Designing an antibody Fv against a thioredoxin-like protein

The target was a thioredoxin-like protein from Polychytrium aggregatum, possibly a single domain of it: MAEAFVKTTVESHTVVVFGKSHCPYTQKAKKLLADAGIKFHQVDLDTMDTGAAIQTFLETSTNLKGVPNVWVKDKHFGDDGDVEEQVQKDKSFFV

The starting design was an antibody Fv with a heavy chain and a light chain: VH: QVQLVQSGAEVKKPGASVKVSCKASGYTFEDYIIVWVRQAPGQGLEWMGDLNVDRGRPFYSENFKGRVTMTRDTSTSTVYMELSSLRSEDTAVYYCARGEVDDLLLEHWGQGTLVTVSS VL: DIQMTQSPSSLSASVGDRVTITCQASQDIYNRLSWYQQKPGKAPKLLIYYADRLEDGVPSRFSGSGSGQDYTLTISSLQPEDFATYYCLQFLNLPLTFGQGTKLEIK

In silico complex, binder last:
Amino acid sequence: MAEAFVKTTVESHTVVVFGKSHCPYTQKAKKLLADAGIKFHQVDLDTMDTGAAIQTFLETSTNLKGVPNVWVKDKHFGDDGDVEEQVQKDKSFFV
Amino acid sequence: QVQLVQSGAEVKKPGASVKVSCKASGYTFEDYIIVWVRQAPGQGLEWMGDLNVDRGRPFYSENFKGRVTMTRDTSTSTVYMELSSLRSEDTAVYYCARGEVDDLLLEHWGQGTLVTVSS
Amino acid sequence: DIQMTQSPSSLSASVGDRVTITCQASQDIYNRLSWYQQKPGKAPKLLIYYADRLEDGVPSRFSGSGSGQDYTLTISSLQPEDFATYYCLQFLNLPLTFGQGTKLEIK
């Protein structure tokens, strides 16, 4: 369920942000991407009945605790700090 | 039992730097964020930035960016905040506090470190 | 940046009084607000998180309420140990911002 959802979601979108609707670090990642003109798909885990199971799967499969958990081109990328670094370095990575 | 024990008071001259330590115990050090907050005499609380301990990655307030460095040493479970180019306005008590990675519930605080900047 | 405006900046009250302190955010913060108590010479202590949830070990005379931009801390029956300065903190967005504080003095 959680594994299949994550796989389908990251295969369907170039950039996916698994986050929580009112998490300051999720908000930071979203703003960095938006300000850079990068389109992304947001999944707000706190609004989903299965959100806790999805977060557990993400944490165990990626070794990234918490949110945001960002995926680019069907591969795990990182958190808001990784987005910040990559946007400063070369934002075309996300396209 | 969660504890954050900070280094002792410092007296500095303008233009110097100060490095405040915050030693954590009673929990898994890498599972949390450390937030730094300061309070000038008679004033309110001001957020300075935070450090993701697991990754050693800080996020700084724009008010301090360029003058502040936040680091950690996982072998001693200690975080550090270094503030450079000190001015008299930097006279304050500096606190570290433990925050959750997804939410910033600051349940546990260090005792505070008074830094006095005077000529 | 989200600004937090506390009211009043100070007040005096007697033991047993009901006291209210308010915080107004410059935008909706979706209950991402916490309340802290600070006594002179001490670090702040978390009282209330998510606007209305009482932290473990905090007396039940403390309560929080509000939504959107407007939030209230209430002390239902003031005790001598409640003499302190109270701060709200918004944690919806970075930078994190505190209210300027409310100094509560016991008559």

Residues are numbered sequentially along each chain, not by an antibody convention. None of these binders was made or tested, so all structures and effects on binding are predictions.

The site on the target included a stretch running from Lys20 and His22 through Pro24 and Tyr25 to Lys28, a loop from Leu64 to Pro68 with Gln55 nearby, and an acidic patch around Asp79, Asp80 and Asp82. In the starting model, the light chain lay against His22, the heavy chain reached the loop and the acidic patch, and both chains met at Pro24 and Tyr25. Each variant was built on and compared with the best design up to that point, called the template.

Variant 1. Heavy-chain D102S was combined with light-chain F91I. Asp102, in CDR-H3, had formed a salt bridge with target Lys20, hydrogen-bonded to Gln55 and the Val67 backbone, and rested against Gly66 and Val67. Phe91 had only grazed target His22 and Pro24. The variant ranked about level with the template, which was kept. Ser102 made only faint contact, and Ile91 was as peripheral as its predecessor. The contacts did not explain why losing so many polar interactions cost so little.

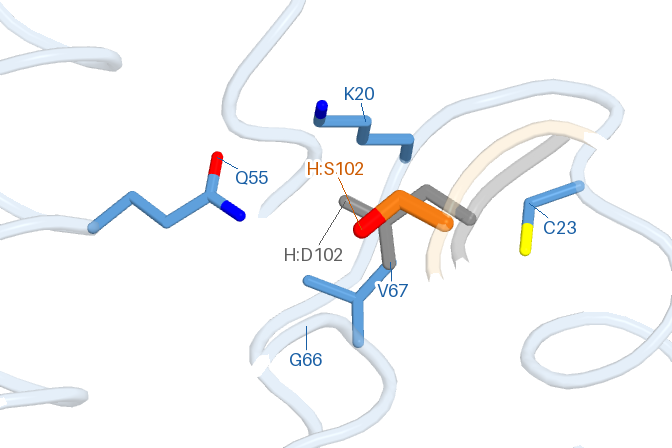
Heavy-chain D102S near target Lys20, Gln55 and Val67, with the old side chain in gray, the new one in orange and target residues in blue. Dashes in these pictures mark polar contacts in a single prediction; a bond that most other predictions lack is treated as absent in the text.

Variant 2. The edit was heavy-chain V101K, at a CDR-H3 valine that had brushed target Tyr25, Gly66 and Val67. The calculation favored it, and it became the template. Lys101 lay against target Lys65. Since both residues are positive, any benefit from that contact presumably came from their hydrocarbon stems. The added charge may also have suited a site with an acidic patch, although this model showed no salt bridge from Lys101.

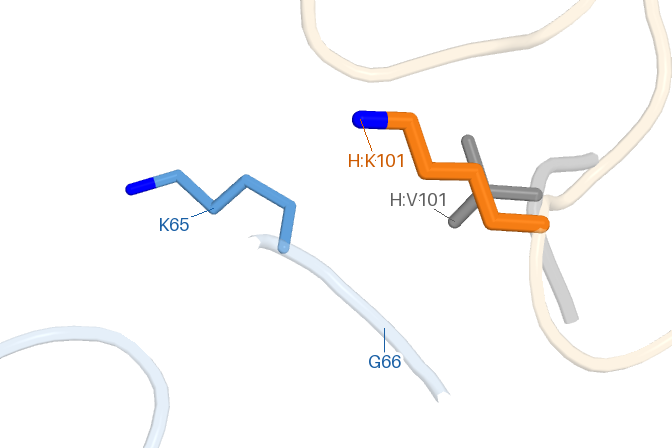
Heavy-chain V101K beside target Lys65 and Gly66.

Variant 3. Heavy-chain R57S came with light-chain R32Y. Arg57, in CDR-H2, had formed salt bridges with target Asp79, Asp82 and Glu85 and lain over Gly81. Arg32, in CDR-L1, had rested on target His22 and hydrogen-bonded to the backbone of Ser21 and His22. This pair ranked lower and was dropped. Ser57 scarcely reached the acidic patch, while Tyr32 kept the His22 packing without the hydrogen bonds. Weaker engagement of the patch was a plausible cause, but the two edits could not be separated.

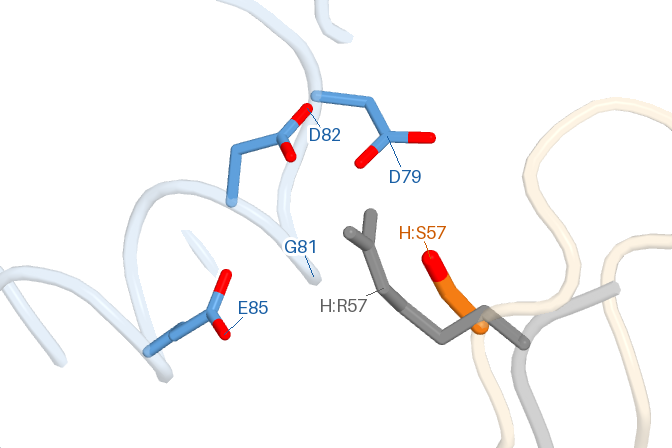
Heavy-chain R57S facing target Asp79, Gly81, Asp82 and Glu85.

Variant 4. Light-chain R32M alone replaced the arginine that had touched target His22 and bonded to the backbone there and at Ser21. The variant ranked higher and was carried forward. Met32 still packed against His22. Around that histidine, light-chain Tyr50 came into contact, light-chain Tyr30 and Leu92 withdrew, and heavy-chain Asp102 gained a backbone hydrogen bond. Heavy-chain Leu104 also left target Tyr25. The arginine's hydrogen bonds were evidently dispensable, perhaps because a flexible, neutral side chain can cover a histidine ring without the cost of burying a charge.

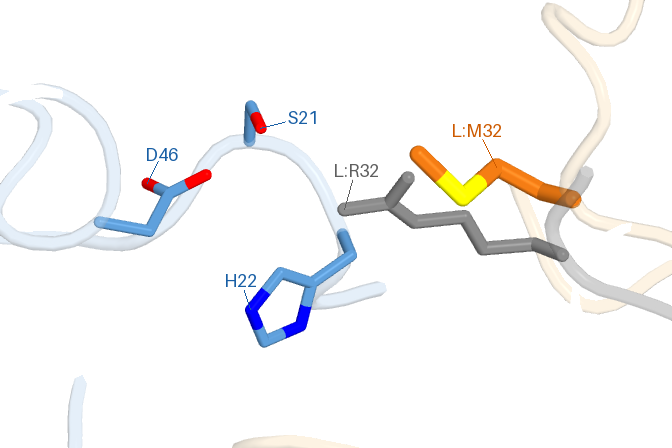
Light-chain R32M near target Ser21, His22 and Asp46.

Variant 5. Heavy-chain V53P altered a CDR-H2 residue that had no lasting contact with the target. It was disfavored by the calculation and set aside. Pro53 made no contact either, but its effects appeared elsewhere. In the template, heavy-chain Lys101 had by now settled against target Tyr25 and reached the acidic patch; here it lost both Tyr25 and its salt bridge to Asp79. Heavy-chain Ile33 also left Tyr25, although Leu104 returned to it. Proline restricts the backbone and lacks an amide hydrogen, so it probably disturbed the loop and its neighbors.

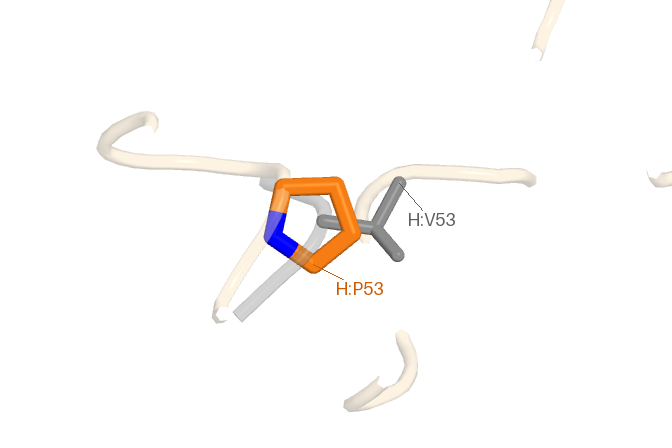
Heavy-chain V53P, with no target residue close enough to be drawn.

Variant 6. Heavy-chain V53P was now paired with heavy-chain R57N. Val53 had stood clear of the target, whereas Arg57 had covered Gly81 and bridged to Asp79, Asp82 and Glu85. The pair ranked far lower, and the template stayed. Asn57 made only glancing contact with Asp79 and Gly81, and a new hydrogen bond from heavy-chain Asn52 to Asp79 did not make up the difference. Because the fall exceeded that with proline alone, losing the arginine's salt bridges probably added a cost in this setting.

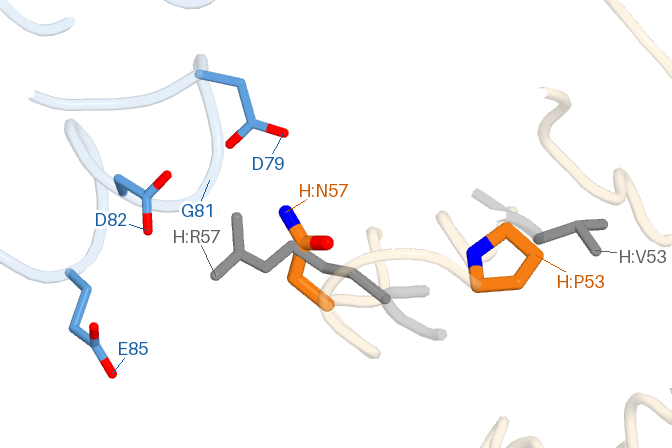
Heavy-chain R57N and V53P, shown with target Asp79, Gly81, Asp82 and Glu85.

Variant 7. Heavy-chain K101L was combined with the light-chain reversion M32R. Lys101 had packed against target Tyr25 and formed salt bridges with Asp79 and Asp80, and Met32 had rested on His22. The calculation disfavored the combination, so neither edit was kept. Leu101 lay on target Lys65 and Gly66 instead, with no charge to offer the aspartates. Arg32 touched His22 and gained a salt bridge to target Asp46, while heavy-chain Asp102 lost its contacts with His22 and Gly66. Both edits removed residues that had been favored individually, so both may have contributed.

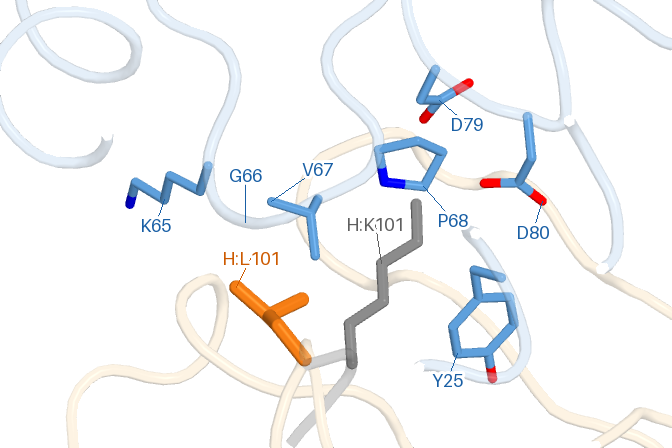
Heavy-chain K101L among target Tyr25, Lys65, Gly66, Asp79 and Asp80.

Variant 8. Two heavy-chain edits, R55K and D102E, each preserved charge. Arg55 had formed salt bridges with target Asp79 and Asp82. Asp102 had engaged target Lys20, His22, Gln55, Gly66 and Val67. The variant was strongly disfavored and was discarded. Lys55 lost both salt bridges. Glu102 kept the Lys20 bridge and the Gln55 hydrogen bond, but lost the backbone bonds at His22 and Val67 and approached the like-charged target Glu59. Heavy-chain Ile33 left Tyr25 as well. Whichever edit mattered more, side-chain length and shape seemed to count alongside charge.

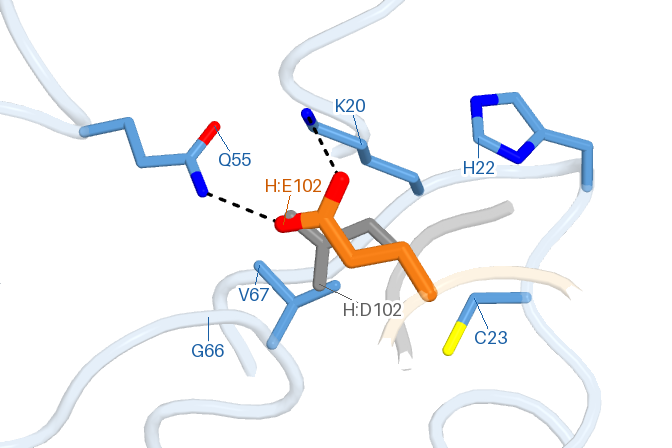
Heavy-chain D102E near target Lys20, His22, Gln55 and Val67.

Variant 9. Heavy-chain I33M and D50K changed two residues that had packed against target Tyr25, with Asp50 also hydrogen-bonding to it. This variant ranked far below the template and was not kept. The calculation found no reliable binding arrangement, so new contacts could not be assigned. A lysine side chain cannot accept a hydrogen bond from the tyrosine hydroxyl as aspartate can, and either longer residue might have crowded the ring.

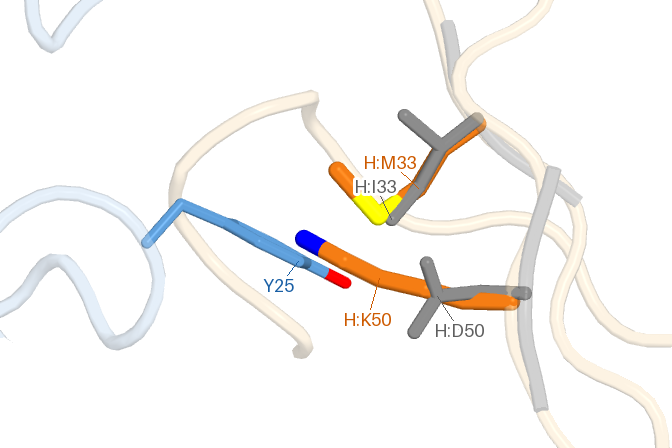
Heavy-chain D50K and I33M beside target Tyr25, with the variant laid onto the template's pose.

Variant 10. Heavy-chain D31L accompanied light-chain Y50V. Asp31, in CDR-H1, had formed a salt bridge with target Lys65, and Tyr50, in CDR-L2, had rested on target His22. A lower ranking left the template in place. Leu31 touched Lys65 without any charge pairing, Val50 made no lasting contact, and heavy-chain Asp102 slipped off Gly66. Either the lost salt bridge or the thinner cover on His22 could have been responsible.

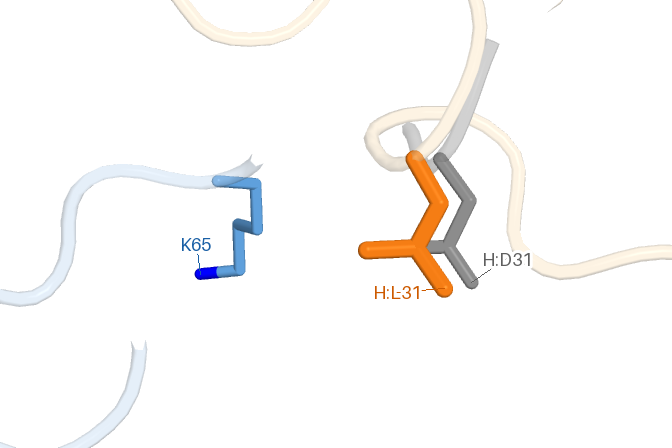
Heavy-chain D31L next to target Lys65.

Variant 11. Heavy-chain D50W was joined by light-chain L94F. Asp50 had packed against and hydrogen-bonded to target Tyr25, while Leu94, in CDR-L3, had touched Pro24, Tyr25 and Lys28. The calculation strongly disfavored the pair, and it was dropped. The binder could not be placed with confidence. Two larger aromatic side chains may have overfilled the space around Tyr25. Both variants lacking Asp50 had now lost a dependable pose, although each carried a second edit near the same tyrosine.

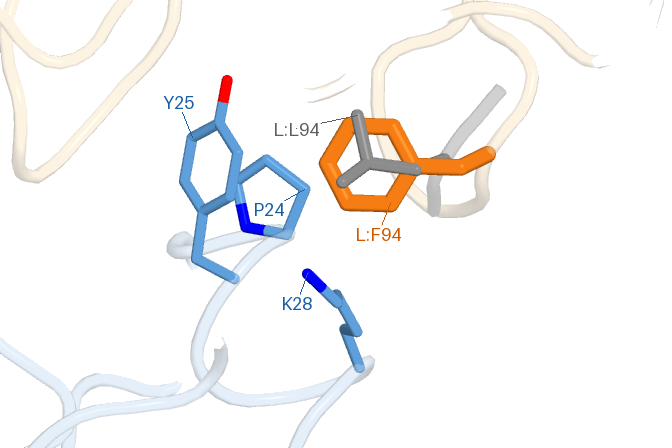
Light-chain L94F beside target Pro24, Tyr25 and Lys28, with the variant laid onto the template's pose.

Variant 12. Heavy-chain D31K reversed the charge of the residue that had paired with target Lys65. The ranking hardly moved, and the template was retained. Lys31 made no persistent contact with the target. The salt bridge therefore seemed to be worth little, as is common where charges can be satisfied by water. In hindsight, this pointed toward light-chain Y50V in variant 10, though leucine at heavy-chain position 31 could have carried its own cost.

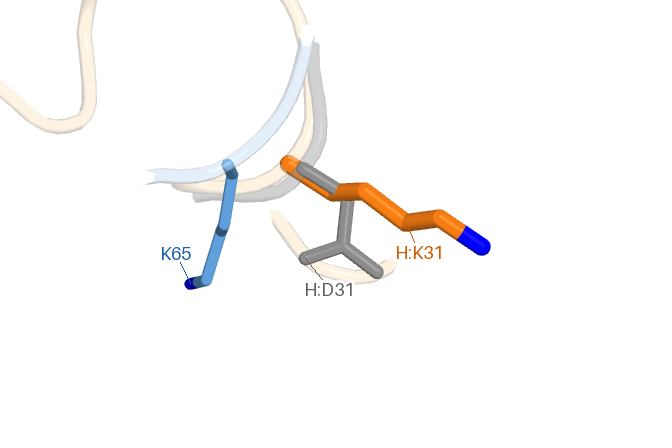
Heavy-chain D31K near target Lys65.

Variant 13. Heavy-chain K101W replaced the lysine that had lain along target Tyr25 and bridged to Asp79 and Asp80. The variant ranked lower and was not adopted. Like leucine before it, tryptophan settled on target Lys65 and Gly66. Neighboring heavy-chain Asp102 lost its Gly66 contact and its hydrogen bond to the Val67 backbone. This single edit suggested that hydrophobic bulk could not substitute for a slender side chain ending in a positive charge.

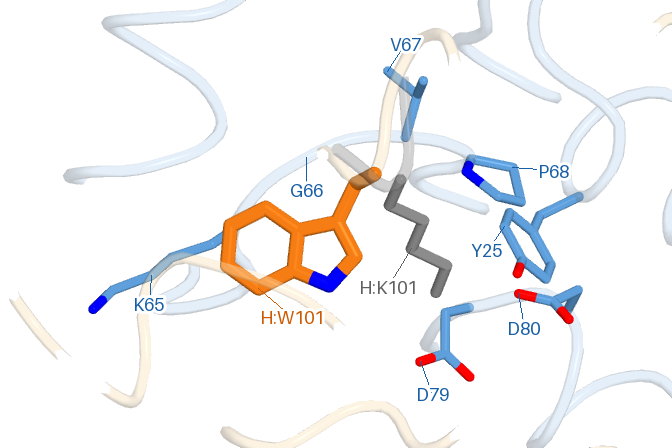
Heavy-chain K101W among target Tyr25, Lys65, Gly66, Asp79 and Asp80.

Variant 14. Heavy-chain N52D changed a CDR-H2 asparagine that had only skimmed target Asp79. The calculation neither favored nor disfavored it, and Asn52 stayed. Asp52 placed a negative charge close to Asp79, which would ordinarily be repulsive. The contacts did not show why this was tolerated, though nearby positive residues on the binder may have offset it.

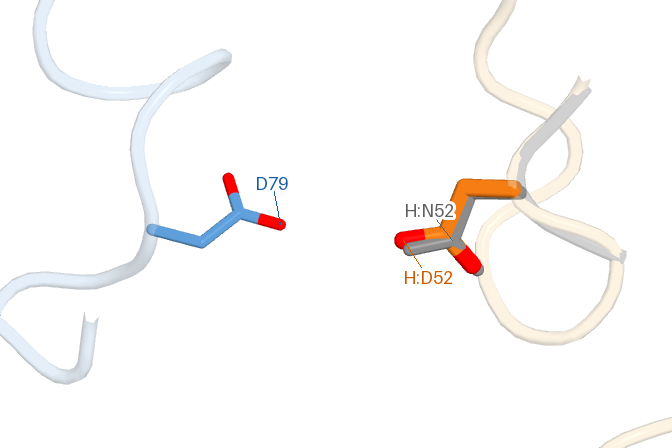
Heavy-chain N52D next to target Asp79.

Variant 15. Heavy-chain D54S came with light-chain L92V. Asp54 had made no lasting target contact, and Leu92 had lightly touched target Pro24 and Gln27. The pair was favored and became the new template. Ser54 remained clear of the target, while Val92 packed against His22. Light-chain Tyr30 returned to that histidine as light-chain Tyr50 left it, and heavy-chain Asp102 lost its backbone bond there. The gain could have come from a better fit around His22, from removing a negative charge in the loop facing the acidic patch, or from both.

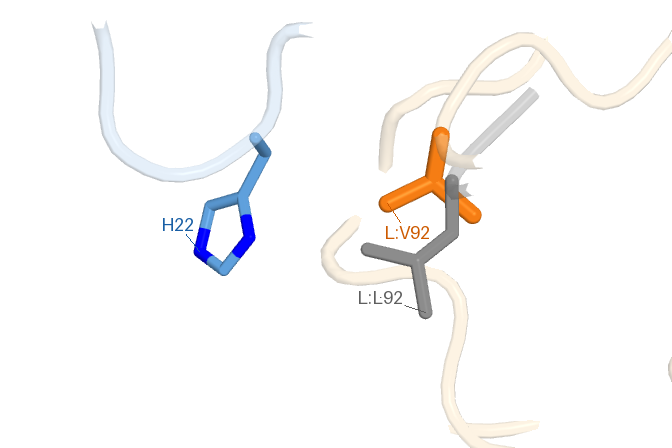
Light-chain L92V beside target His22.

Variant 16. Heavy-chain N52S was combined with heavy-chain R57N. Asn52 had grazed target Asp79, and in this template Arg57 had lain over Gly81 with a salt bridge to Asp82 alone. The variant ranked higher, and both edits were kept. Ser52 stayed marginal, but Asn57 hydrogen-bonded to both Asp79 and Asp82 while still covering Gly81. The same asparagine had barely reached the patch in variant 6. With Val53 intact and serines at 52 and 54, the loop may have positioned it better, though neither new edit was tested alone.

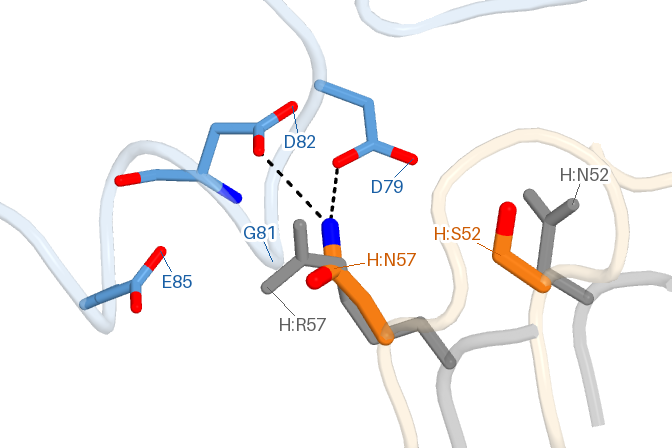
Heavy-chain R57N and N52S facing target Asp79, Gly81, Asp82 and Glu85.

Variant 16 was the best design overall and ranked far above the start, with a confidently predicted interface. It carried heavy-chain N52S, D54S, R57N and V101K, and light-chain R32M and L92V.

Its sequence was: VH: QVQLVQSGAEVKKPGASVKVSCKASGYTFEDYIIVWVRQAPGQGLEWMGDLSVSRGNPFYSENFKGRVTMTRDTSTSTVYMELSSLRSEDTAVYYCARGEKDDLLLEHWGQGTLVTVSS VL: DIQMTQSPSSLSASVGDRVTITCQASQDIYNMLSWYQQKPGKAPKLLIYYADRLEDGVPSRFSGSGSGQDYTLTISSLQPEDFATYYCLQFVNLPLTFGQGTKLEIK

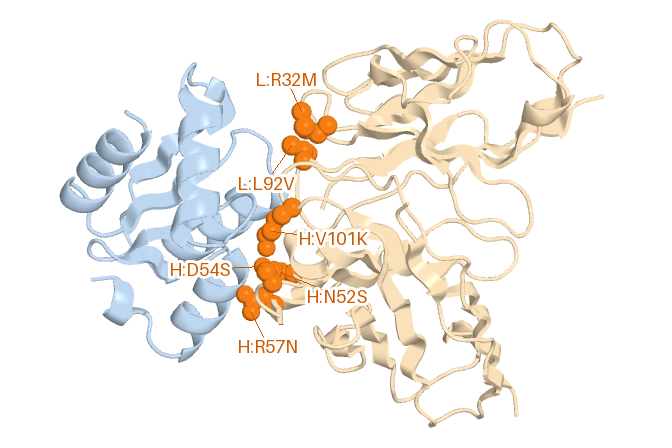
The whole final complex, with the target in pale blue, the binder in pale orange and side chains that differ from the start as orange spheres.

Taken together, the predictions favored a close fit around target Pro24 and Tyr25, supplied by heavy-chain Ile33 and Leu104 and light-chain Leu94, with heavy-chain Asp50 as a short hydrogen-bond partner for the tyrosine. At target His22 they favored neutral packing from light-chain Tyr30, Met32 and Val92, with the clearest evidence for methionine over arginine.

At the target's acidic patch, the favored arrangement was positive charge with enough reach, from heavy-chain Lys101 and Arg55, together with a hydrogen-bond donor such as heavy-chain Asn57 when the surrounding loop suited it. Heavy-chain Asp102 anchored to target Lys20 and Gln55, although a variant with serine there held its rank, and heavy-chain position 31 did not need a negative charge.

The predictions argued against proline at heavy-chain position 53 and hydrophobic bulk at heavy-chain position 101. On the evidence of paired edits only, they also argued against larger side chains around target Tyr25, and against exchanging heavy-chain Arg55 and Asp102 for residues that merely matched their charge.